Interviewer: The target is acylphosphatase: MSDRPCRRFRVTGRVQGVWFRASTRREAERLGLSGRAVNLADGSVEVVAAGPQAALDALAAWLRRGPPMARVESVDAEDHPDPGMQGFETG

The starting antibody Fv is: VH: QVQLVQSGAEVKKPGASVKVSCKASGYTFTGYSIHWVRQAPGQGLEWMGRIAPYKGAAKYAPRLQDRVTMTRDTSTSTVYMELSSLRSEDTAVYYCARNNSSSGSYWGQGTTVTVSS VL: DVVMTQSPLSLPVTLGQPASISCKSSQSLLNGFGSYYLNWFQQRPGQSPRRLILWASKRDSGVPDRFSGSGSGTDFTLKISRVEAEDVGVYYCMQDLQITYTFGQGTRLEIK

Predicted structure:
């Protein structure tokens, strides 16, 4: 069990095949967040990120914009258990 | 405190429409989706859809998508669920609910919609 | 779509005795991070649903410790160690792995 703040974001819209996961990794690294971004079968991107609350808030704001080629329709946020990852990956 | 407060009970005739409101307070309205769930008398919970208030993007249950519309007004922190072409089978309690999180799961008080001839 | 199947649908229990409710999902509720997106709700007569358990096993705030959740993959269980009169109601499992919520059919708990 981890004690870092951790959030799950579900990002919908035109968000796969537009460099979304790679761009999220870059932003999460800039913010000092650990976690992973994953394409889901329903066309959404799942982002699980752990770190300080202020950094998680900043990531949430960035996810609403996304990279230039994306068209983000929604970002659903919720708490998540910290998986204990070091660094940020794409999957 | 997170609260979801719904509009009052409605009685409608078959073929009419109903629009139920759900006013949110106590949190950043645009940060979380609102889900709509209904429950016919003596029956279980049926998910109707959800709306993400930031841009108003909605996803509906396939069985209802031809008749349901969800909208929001960010200036009043309110979401709306409208169901058209009402049938007696639509008689139910309609709930709005905010996303689950470790900080809580929040449900409105329910709105009874009765469809009778 | 993930189908949630509960058993039993009707559960008469003697006051002070344990109760157990099963929920099975049509696909794994495990994400790539070891979390199960399985919730348990209680609905007392005439009330809105109330969450008891999230992430299969974590009690929500204010939920008595006589309620516990367990399970993994597709098989989950809600247990009440000693049923009290206030526990009468309908219990639902629900998945939120996907944006679509899906609920089990409900288990009606009654004191016999």
């Amino acid at each position: 069990m981890s004690d870092r703040p951790c959030r799950r974001f579900r990002v919908t819209g035109r968000v796969q095949g537009v460099w979304f996961r790679a761009s999220t990794r870059r932003e999460a690294e800039r913010l000092g967040l650990s976690g992973r971004a994953v394409n889901l079968a329903d066309g959404s991107v799942e982002v699980v990120a752990a770190g300080p609350q202020a950094a998680l808030d900043a990531l949430a704001a960035w996810l609403r914009r996304g990279p230039p080629m994306a068209r983000v329709e929604s970002v659903d946020a919720e708490d998540h258990p910290d998986p204990g990852m070091q660094g940020f990956e794409t999957g | 405190q997170v609260q979801l407060v719904q509009s009052g009970a409605e009685v409608k005739k078959p073929g009419a429409s109903v629009k139920v409101s759900c006013k949110a307070s106590g949190y950043t309205f645009t940060g979380y989706s609102i889900h709509w769930v209904r429950q016919a008398p003596g029956q279980g919970l049926e998910w109707m859809g959800r709306i993400a208030p930031y841009k108003g993007a909605a996803k509906y249950a396939p069985r209802l998508q031809d008749r349901v519309t969800m909208t929001r007004d960010t200036s009043t922190s309110t979401v709306y669920m409208e169901l058209s072409s009402l049938r007696s089978e639509d008689t139910a309690v309609y709930y709005c609910a905010r996303n689950n999180s470790s900080s809580g799961s929040y449900w409105g008080q329910g709105t009874t919609v009765t469809v009778s001839s | 779509d993930v189908v949630m199947t509960q058993s039993p649908l009707s559960l008469p229990v003697t006051l002070g005795q344990p109760a157990s409710i099963s929920c099975k999902s049509s696909q794994s509720l495990l994400n790539g991070f070891g979390s199960y997106y399985l919730n348990w709700f209680q609905q007392r007569p005439g009330q809105s649903p109330r969450r008891l358990i999230l992430w299969a096993s974590k009690r929500d705030s204010g939920v008595p410790d006589r309620f516990s959740g367990s399970g993994s993959g597709t098989d989950f269980t809600l247990k009440i160690s000693r049923v009290e009169a206030e526990d009468v109601g309908v219990y639902y499992c629900m998945q939120d792995l996907q944006i679509t919520y899906t609920f089990g059919q409900g288990t009606r708990l009654e004191i016999k």

Where do they meet?

Designer: Mostly along the target's strands, at Arg8, Arg10 and the acid-rich stretch from Glu73 to Asp79, with helical Arg64 and the loop around His80 and Pro81 also involved. Antibody residues carry HC or LC, for heavy or light chain, and target residues have no prefix. Numbering is sequential along each chain. All structures and binding changes here come from computation, not measurement.

Interviewer: What happens with HC Arg50Tyr + LC Gln98Val?

Designer: HC Arg50 makes a salt bridge with Asp76 and a hydrogen bond to Ser74, while LC Gln98 grazes Arg10. The design ranks far lower than the start and gives no reliable structure. The lost charge pair is a plausible cause, though either mutation could contribute.

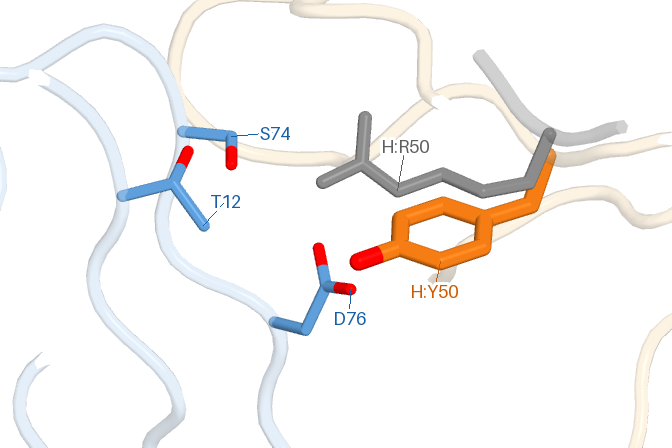
HC Arg50Tyr laid onto the starting pose near Thr12, Ser74 and Asp76, with the old side chain gray, the new one orange and target residues blue. Here and below, any dashes link polar atoms that lie close in one sampled model; the text goes by what most predictions agree on, which may be fewer bonds.

Interviewer: And HC Arg50Tyr alone?

Designer: Replacing that partner of Ser74 and Asp76 is enough for a large predicted loss. The pose is again uncertain, but neutral tyrosine cannot supply a salt bridge.

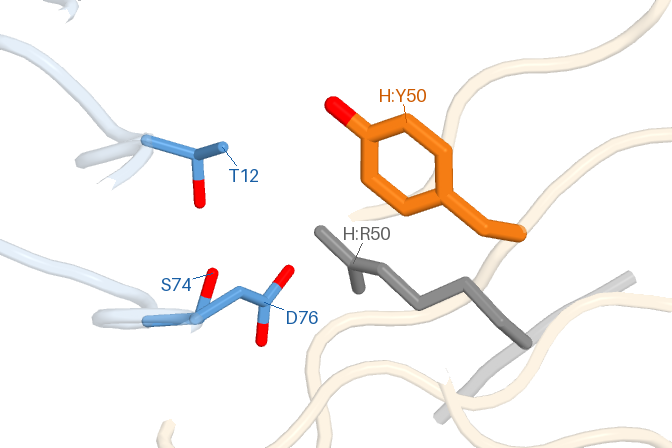
HC Arg50Tyr beside Thr12, Ser74 and Asp76.

Interviewer: What about LC Tyr37Gly + LC Asp60Val?

Designer: LC Tyr37 rests against Arg8 and hydrogen-bonds to His80; LC Asp60 has no stable contact. The ranking hardly moves. Neither new residue engages the target, and the contacts don't explain why losing the ring is tolerated.

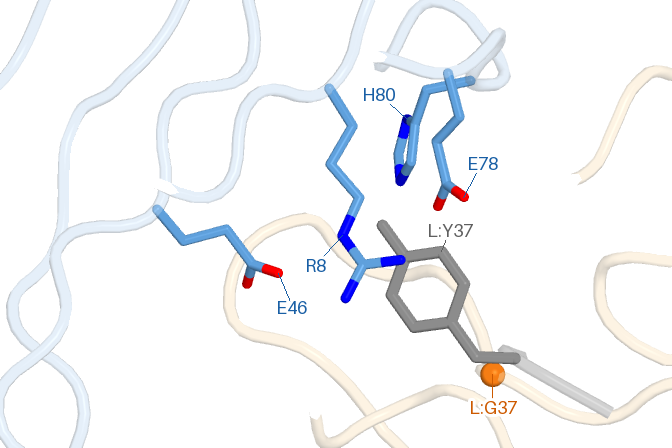
LC Tyr37Gly with Arg8, Glu46, Glu78 and His80.

Interviewer: How does HC Gly31Tyr + HC Ala52Thr fare?

Designer: HC Gly31 brushes Val75 and Ala77, and HC Ala52 brushes Ser74 and Asp76. The calculation strongly disfavors the pair. There is no dependable pose, but one or both larger side chains may crowd the strand.

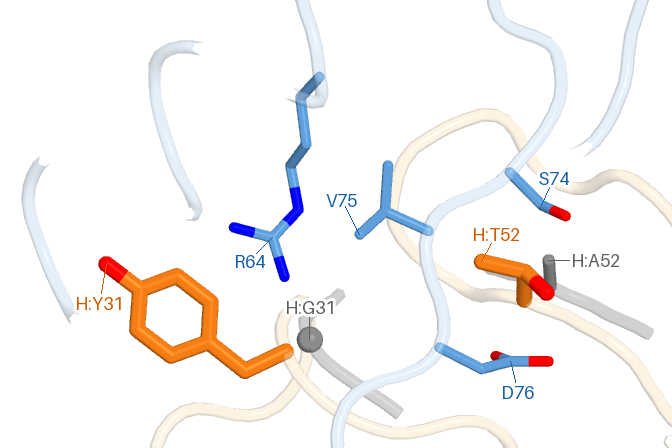
HC Gly31Tyr + HC Ala52Thr near Arg64, Ser74, Val75 and Asp76.

Interviewer: What does LC Trp55Val do?

Designer: The tryptophan lies against His80 and Pro81. This design is predicted to bind much more tightly and becomes the current lead. Valine keeps the Pro81 contact, and LC Tyr101 gains a hydrogen bond to Arg10. Perhaps the smaller side chain lets the light chain settle differently.

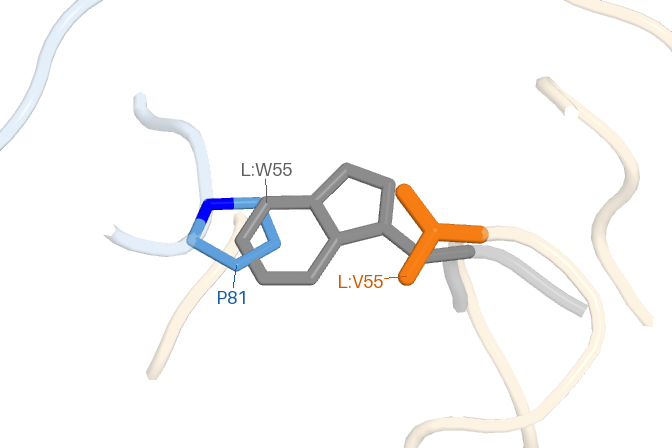
LC Trp55Val beside Pro81, with the old binder laid onto the new pose.

Interviewer: On that lead, what about HC Arg50Lys?

Designer: The arginine still holds Ser74 and Asp76, and the swap is expected to hurt. Lysine forms salt bridges with Asp76 and Glu78, but the Ser74 bond goes, as do the contacts of LC Ile99 and LC Tyr101 with Arg10. Charge alone seems insufficient without arginine's broad hydrogen-bonding tip.

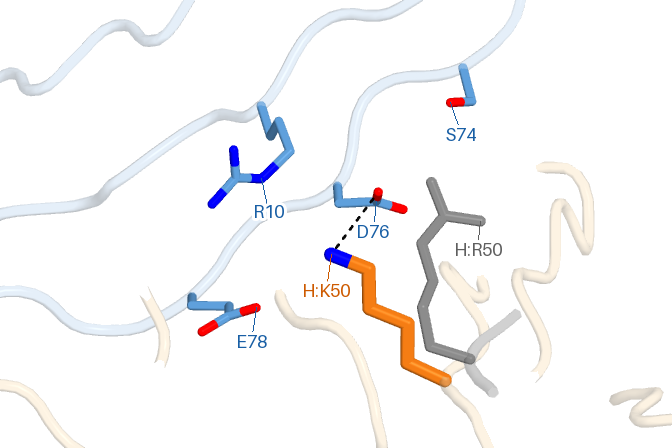
HC Arg50Lys among Arg10, Ser74, Asp76 and Glu78.

Interviewer: And HC Gly31Asn + HC Ala57Val?

Designer: HC Gly31 lightly touches Arg64 and Ala77, as HC Ala57 does Glu73 and Ser74. The design ranks level with the current lead. Asparagine hydrogen-bonds to Arg64 and valine meets Ser74, but these contacts apparently add little.

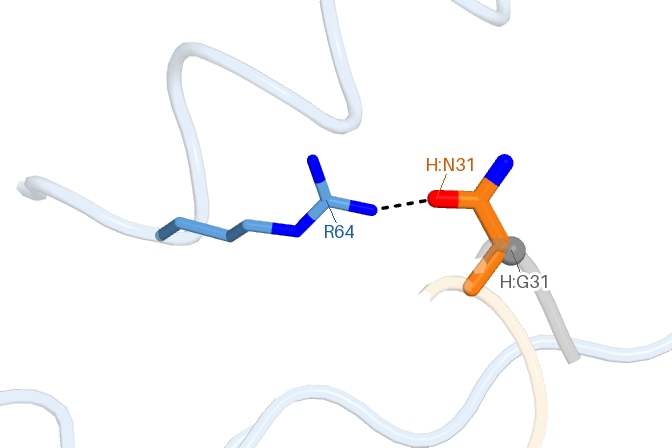
HC Gly31Asn beside Arg64.

Interviewer: What comes of HC Ser33Arg + LC Asp96Asn?

Designer: HC Ser33 hydrogen-bonds to Asp76. LC Asp96 makes backbone hydrogen bonds with Arg8 and Arg10, though it sits near the similarly charged Glu78. The result is a predicted loss. The new arginine pairs with Asp79 but approaches positive Arg7, and the asparagine only skims Arg8. The pose shifts, with HC Arg50 trading Asp76 for Glu78 and HC Tyr54 leaving Arg64. That rearrangement probably costs more than the new contacts return.

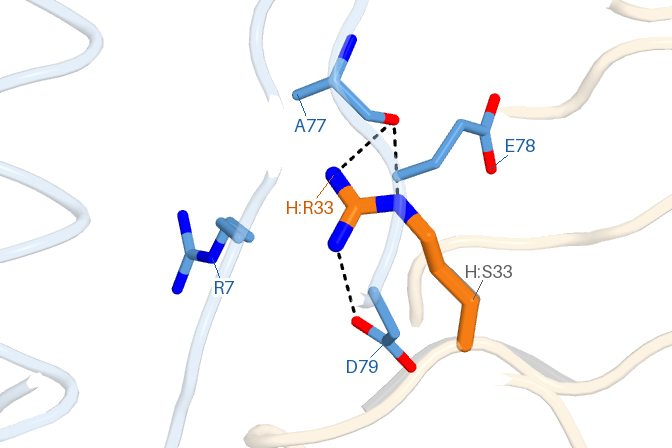
HC Ser33Arg with Arg7, Ala77, Glu78 and Asp79, the old binder laid onto the new pose.

Interviewer: What about HC Gly31Asn by itself?

Designer: Replacing the glycine that skims Arg64 and Ala77 leaves predicted binding essentially unchanged, so it isn't kept. The Arg64 hydrogen bond appears again, perhaps merely replacing one to water.

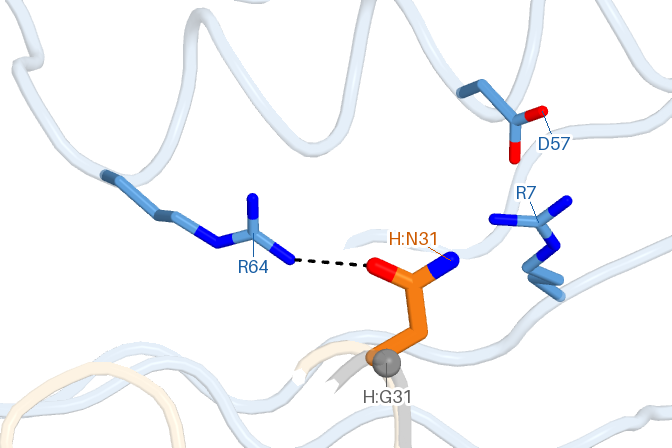
HC Gly31Asn near Arg7, Asp57 and Arg64.

Interviewer: And HC Gly31Ile + LC Tyr37Phe?

Designer: That changes the same glycine along with LC Tyr37, which in the current lead lies against Arg8 and His80 and hydrogen-bonds to Glu46 and His80. The pair ranks far lower. Phenylalanine keeps the packing but loses both bonds, and isoleucine makes only glancing contacts. The missing hydroxyl, a greasy branch among charged residues, or both could be responsible.

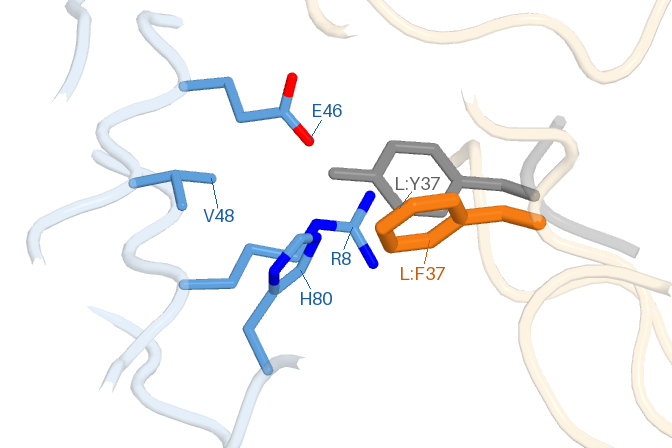
LC Tyr37Phe with Arg8, Glu46, Val48 and His80.

Interviewer: How about LC Tyr37His + LC Tyr101Asn?

Designer: Alongside LC Tyr37, this replaces a tyrosine that hydrogen-bonds to Arg10 and Glu78. It is expected to hurt badly. Histidine retains only the Arg8 packing, and asparagine makes no lasting contact. The shorter side chains probably cannot span the same gaps.

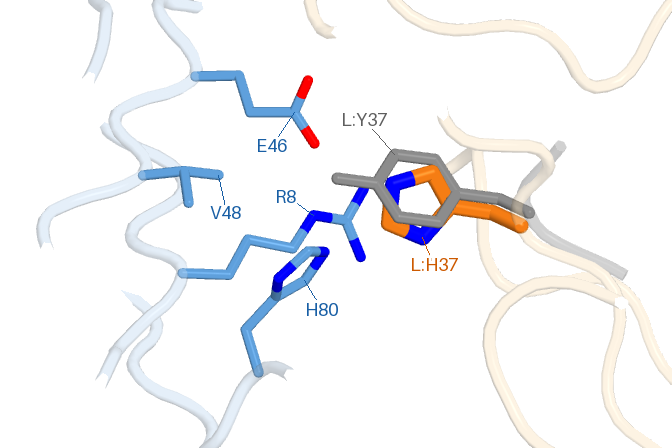
LC Tyr37His with Arg8, Glu46, Val48 and His80.

Interviewer: What of LC Tyr37Gly + LC Gln98Ser?

Designer: The tyrosine engages Arg8, Glu46 and His80, while the glutamine just reaches Arg10 and Asp42. The calculation disfavors this design. Glycine has no stable contact, serine grazes Arg10, LC Phe33 moves from Pro83 toward Val38 and Glu46, and LC Tyr101 releases Arg10. Since the same glycine is tolerated in the starting design alongside LC Asp60Val, the background or the accompanying mutation seems to matter.

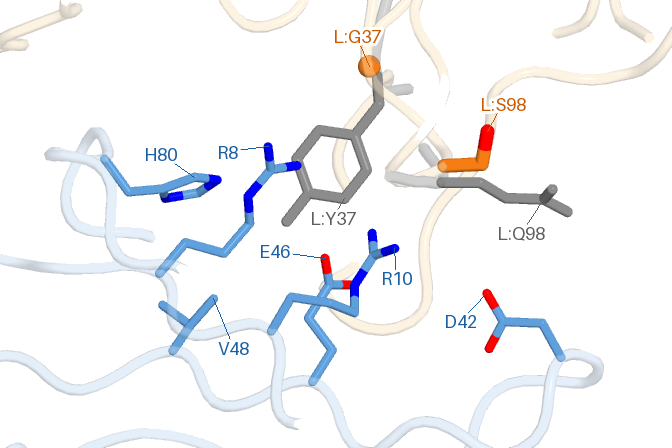
LC Tyr37Gly + LC Gln98Ser with Arg8, Arg10, Asp42, Glu46 and His80.

Interviewer: And LC Phe33Met + LC Tyr37Asn?

Designer: LC Phe33 nestles against Arg36, Val48, Pro83 and Met85, a largely hydrophobic patch. Changing it with the tyrosine brings a large predicted loss. Methionine covers the same residues, whereas asparagine scarcely reaches Arg8 and Glu78. That points toward LC position 37, without clearing the more flexible methionine.

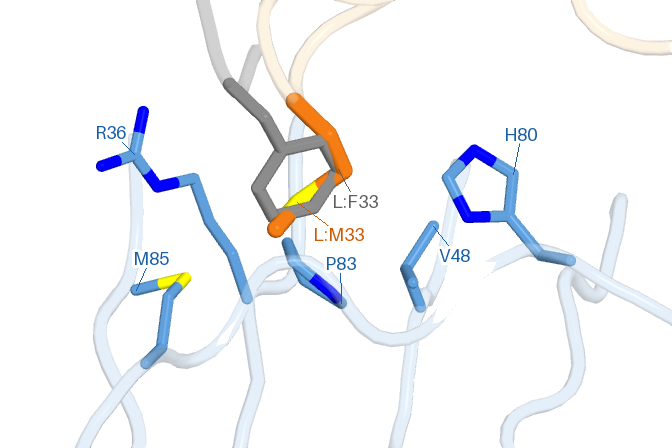
LC Phe33Met with Arg36, Val48, His80, Pro83 and Met85.

Interviewer: What happens with LC Tyr37Asp + LC Ile99Asp?

Designer: The old side chains lean on Arg8 and Arg10, respectively. The design is predicted to bind far more weakly and has no trustworthy pose. Acids might seem to suit arginines, but short aspartates offer little packing and may be repelled by nearby Glu46 and Asp76.

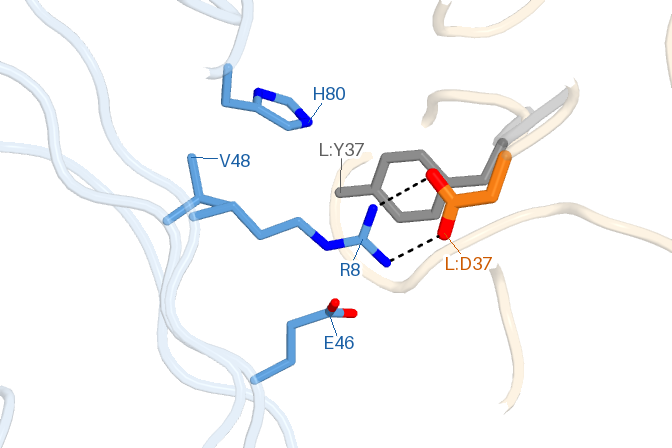
LC Tyr37Asp with Arg8, Glu46, Val48 and His80.

Interviewer: How does HC Asn100Asp + LC Gly32Arg do?

Designer: HC Asn100 hydrogen-bonds to Asp79, and the backbone of LC Gly32 to Arg36. This pair ranks lower. Aspartate puts a negative charge beside Asp79, while arginine meets Val38 and gives up the Arg36 bond. Either change could account for the loss.

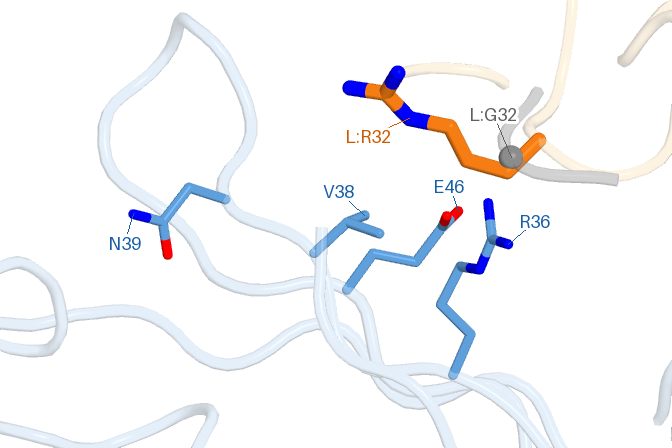
LC Gly32Arg near Arg36, Val38, Asn39 and Glu46.

Interviewer: What about HC Lys55Asn + LC Val55Trp?

Designer: HC Lys55 hydrogen-bonds to the Val72 backbone, and LC Val55 touches Pro81. The pair is a predicted gain and becomes the current lead. Asparagine bonds to the Glu73 backbone, and neighboring HC Tyr54 gains packing and a backbone bond at Val75. The restored tryptophan covers His80 and Pro81, while LC Tyr101 loses its Arg10 bond.

This design differs from the start only by HC Lys55Asn, so that mutation accounts for its advantage over the start. The shorter side chain may let its loop sit closer to the strand. Whether tryptophan beats valine in this background remains open.

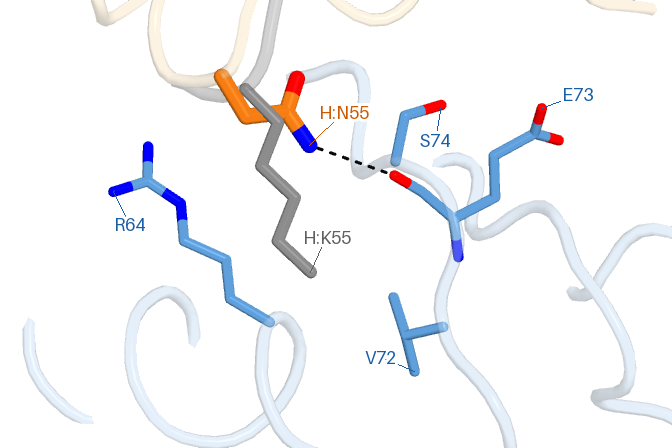
HC Lys55Asn with Arg64, Val72, Glu73 and Ser74.

Interviewer: And LC Asp60Val + LC Ile99Leu?

Designer: LC Asp60 has no lasting contact, and LC Ile99 now touches Arg10, Thr12 and Asp76. The calculation favors the design, making it the current lead. Valine stays off the target, and leucine keeps only Arg10. Elsewhere, HC Thr30 gains a contact with Arg64, HC Tyr32 with Arg7 and HC Ser33 with Ala77, while others go, including the bond from HC Arg50 to Ser74. A subtle reseating may explain the gain, but neither mutation can be credited alone.

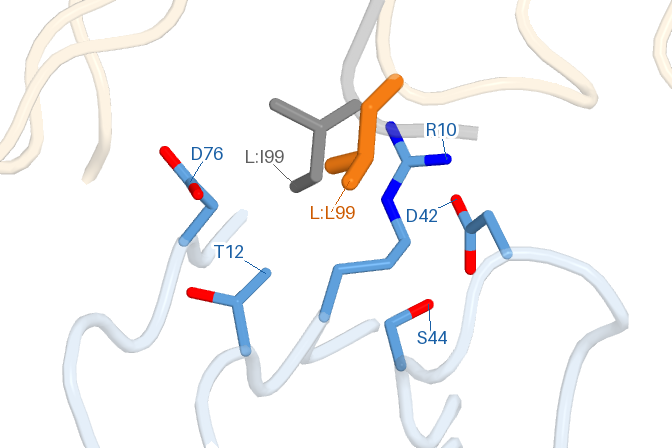
LC Ile99Leu among Arg10, Thr12, Asp42, Ser44 and Asp76.

Interviewer: What does HC Tyr54Glu + LC Gly32Lys do?

Designer: HC Tyr54 lies against Arg64 and Val75 and bonds to the Val75 backbone; LC Gly32 bonds to Arg36. The design ranks far lower. Glutamate forms a salt bridge with Arg64 but abandons Val75, and lysine merely brushes Val38 and Gly91. The new charge pair apparently cannot repay the lost packing and hydrogen bonds.

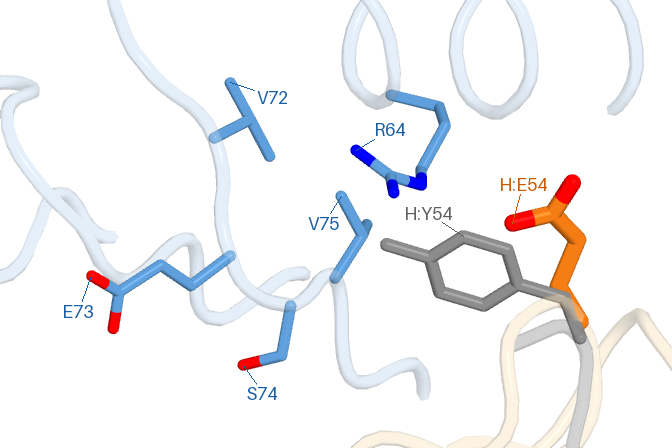
HC Tyr54Glu with Arg64, Val72, Glu73, Ser74 and Val75.

Interviewer: Which design ranks highest overall?

Designer: The one carrying HC Lys55Asn + LC Asp60Val + LC Ile99Leu. Its interface is confidently modelled, and it is predicted to bind far more tightly than the start: VH: QVQLVQSGAEVKKPGASVKVSCKASGYTFTGYSIHWVRQAPGQGLEWMGRIAPYNGAAKYAPRLQDRVTMTRDTSTSTVYMELSSLRSEDTAVYYCARNNSSSGSYWGQGTTVTVSS VL: DVVMTQSPLSLPVTLGQPASISCKSSQSLLNGFGSYYLNWFQQRPGQSPRRLILWASKRVSGVPDRFSGSGSGTDFTLKISRVEAEDVGVYYCMQDLQLTYTFGQGTRLEIK

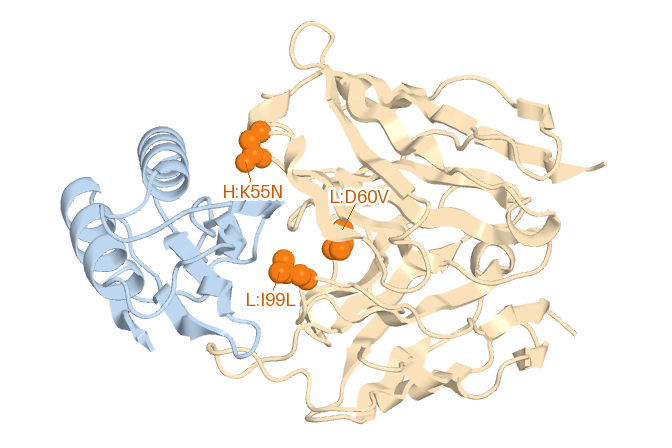
The final complex, with the target pale blue, the binder pale orange and side chains that differ from the start as orange spheres.

Interviewer: So what does this target want from a binder?

Designer: Along the acidic strand, the predictions favor arginine at HC 50 for Asp76 and asparagine at HC 55 for the Glu73 backbone. On the weaker evidence of paired mutations, they also favor tyrosine at HC 54 against Arg64 and Val75, a small serine at HC 33, and neutral asparagine at HC 100 beside Asp79.

In the light chain, the favored design has glycine at LC 32 by Arg36, phenylalanine at LC 33 on the hydrophobic patch, leucine at LC 99 against Arg10, and tyrosines at LC 37 and LC 101 reaching Arg8 and Arg10. Replacing LC Tyr37 usually, though not always, accompanies a predicted loss. Both valine and tryptophan at LC 55 cover Pro81 in high-ranking designs.

The predictions argue against bulky hydrophobic residues at HC 31, long basic ones at LC 32, and new acids near the target's own. They also disfavor designs that gain a salt bridge at the expense of existing packing and hydrogen bonds.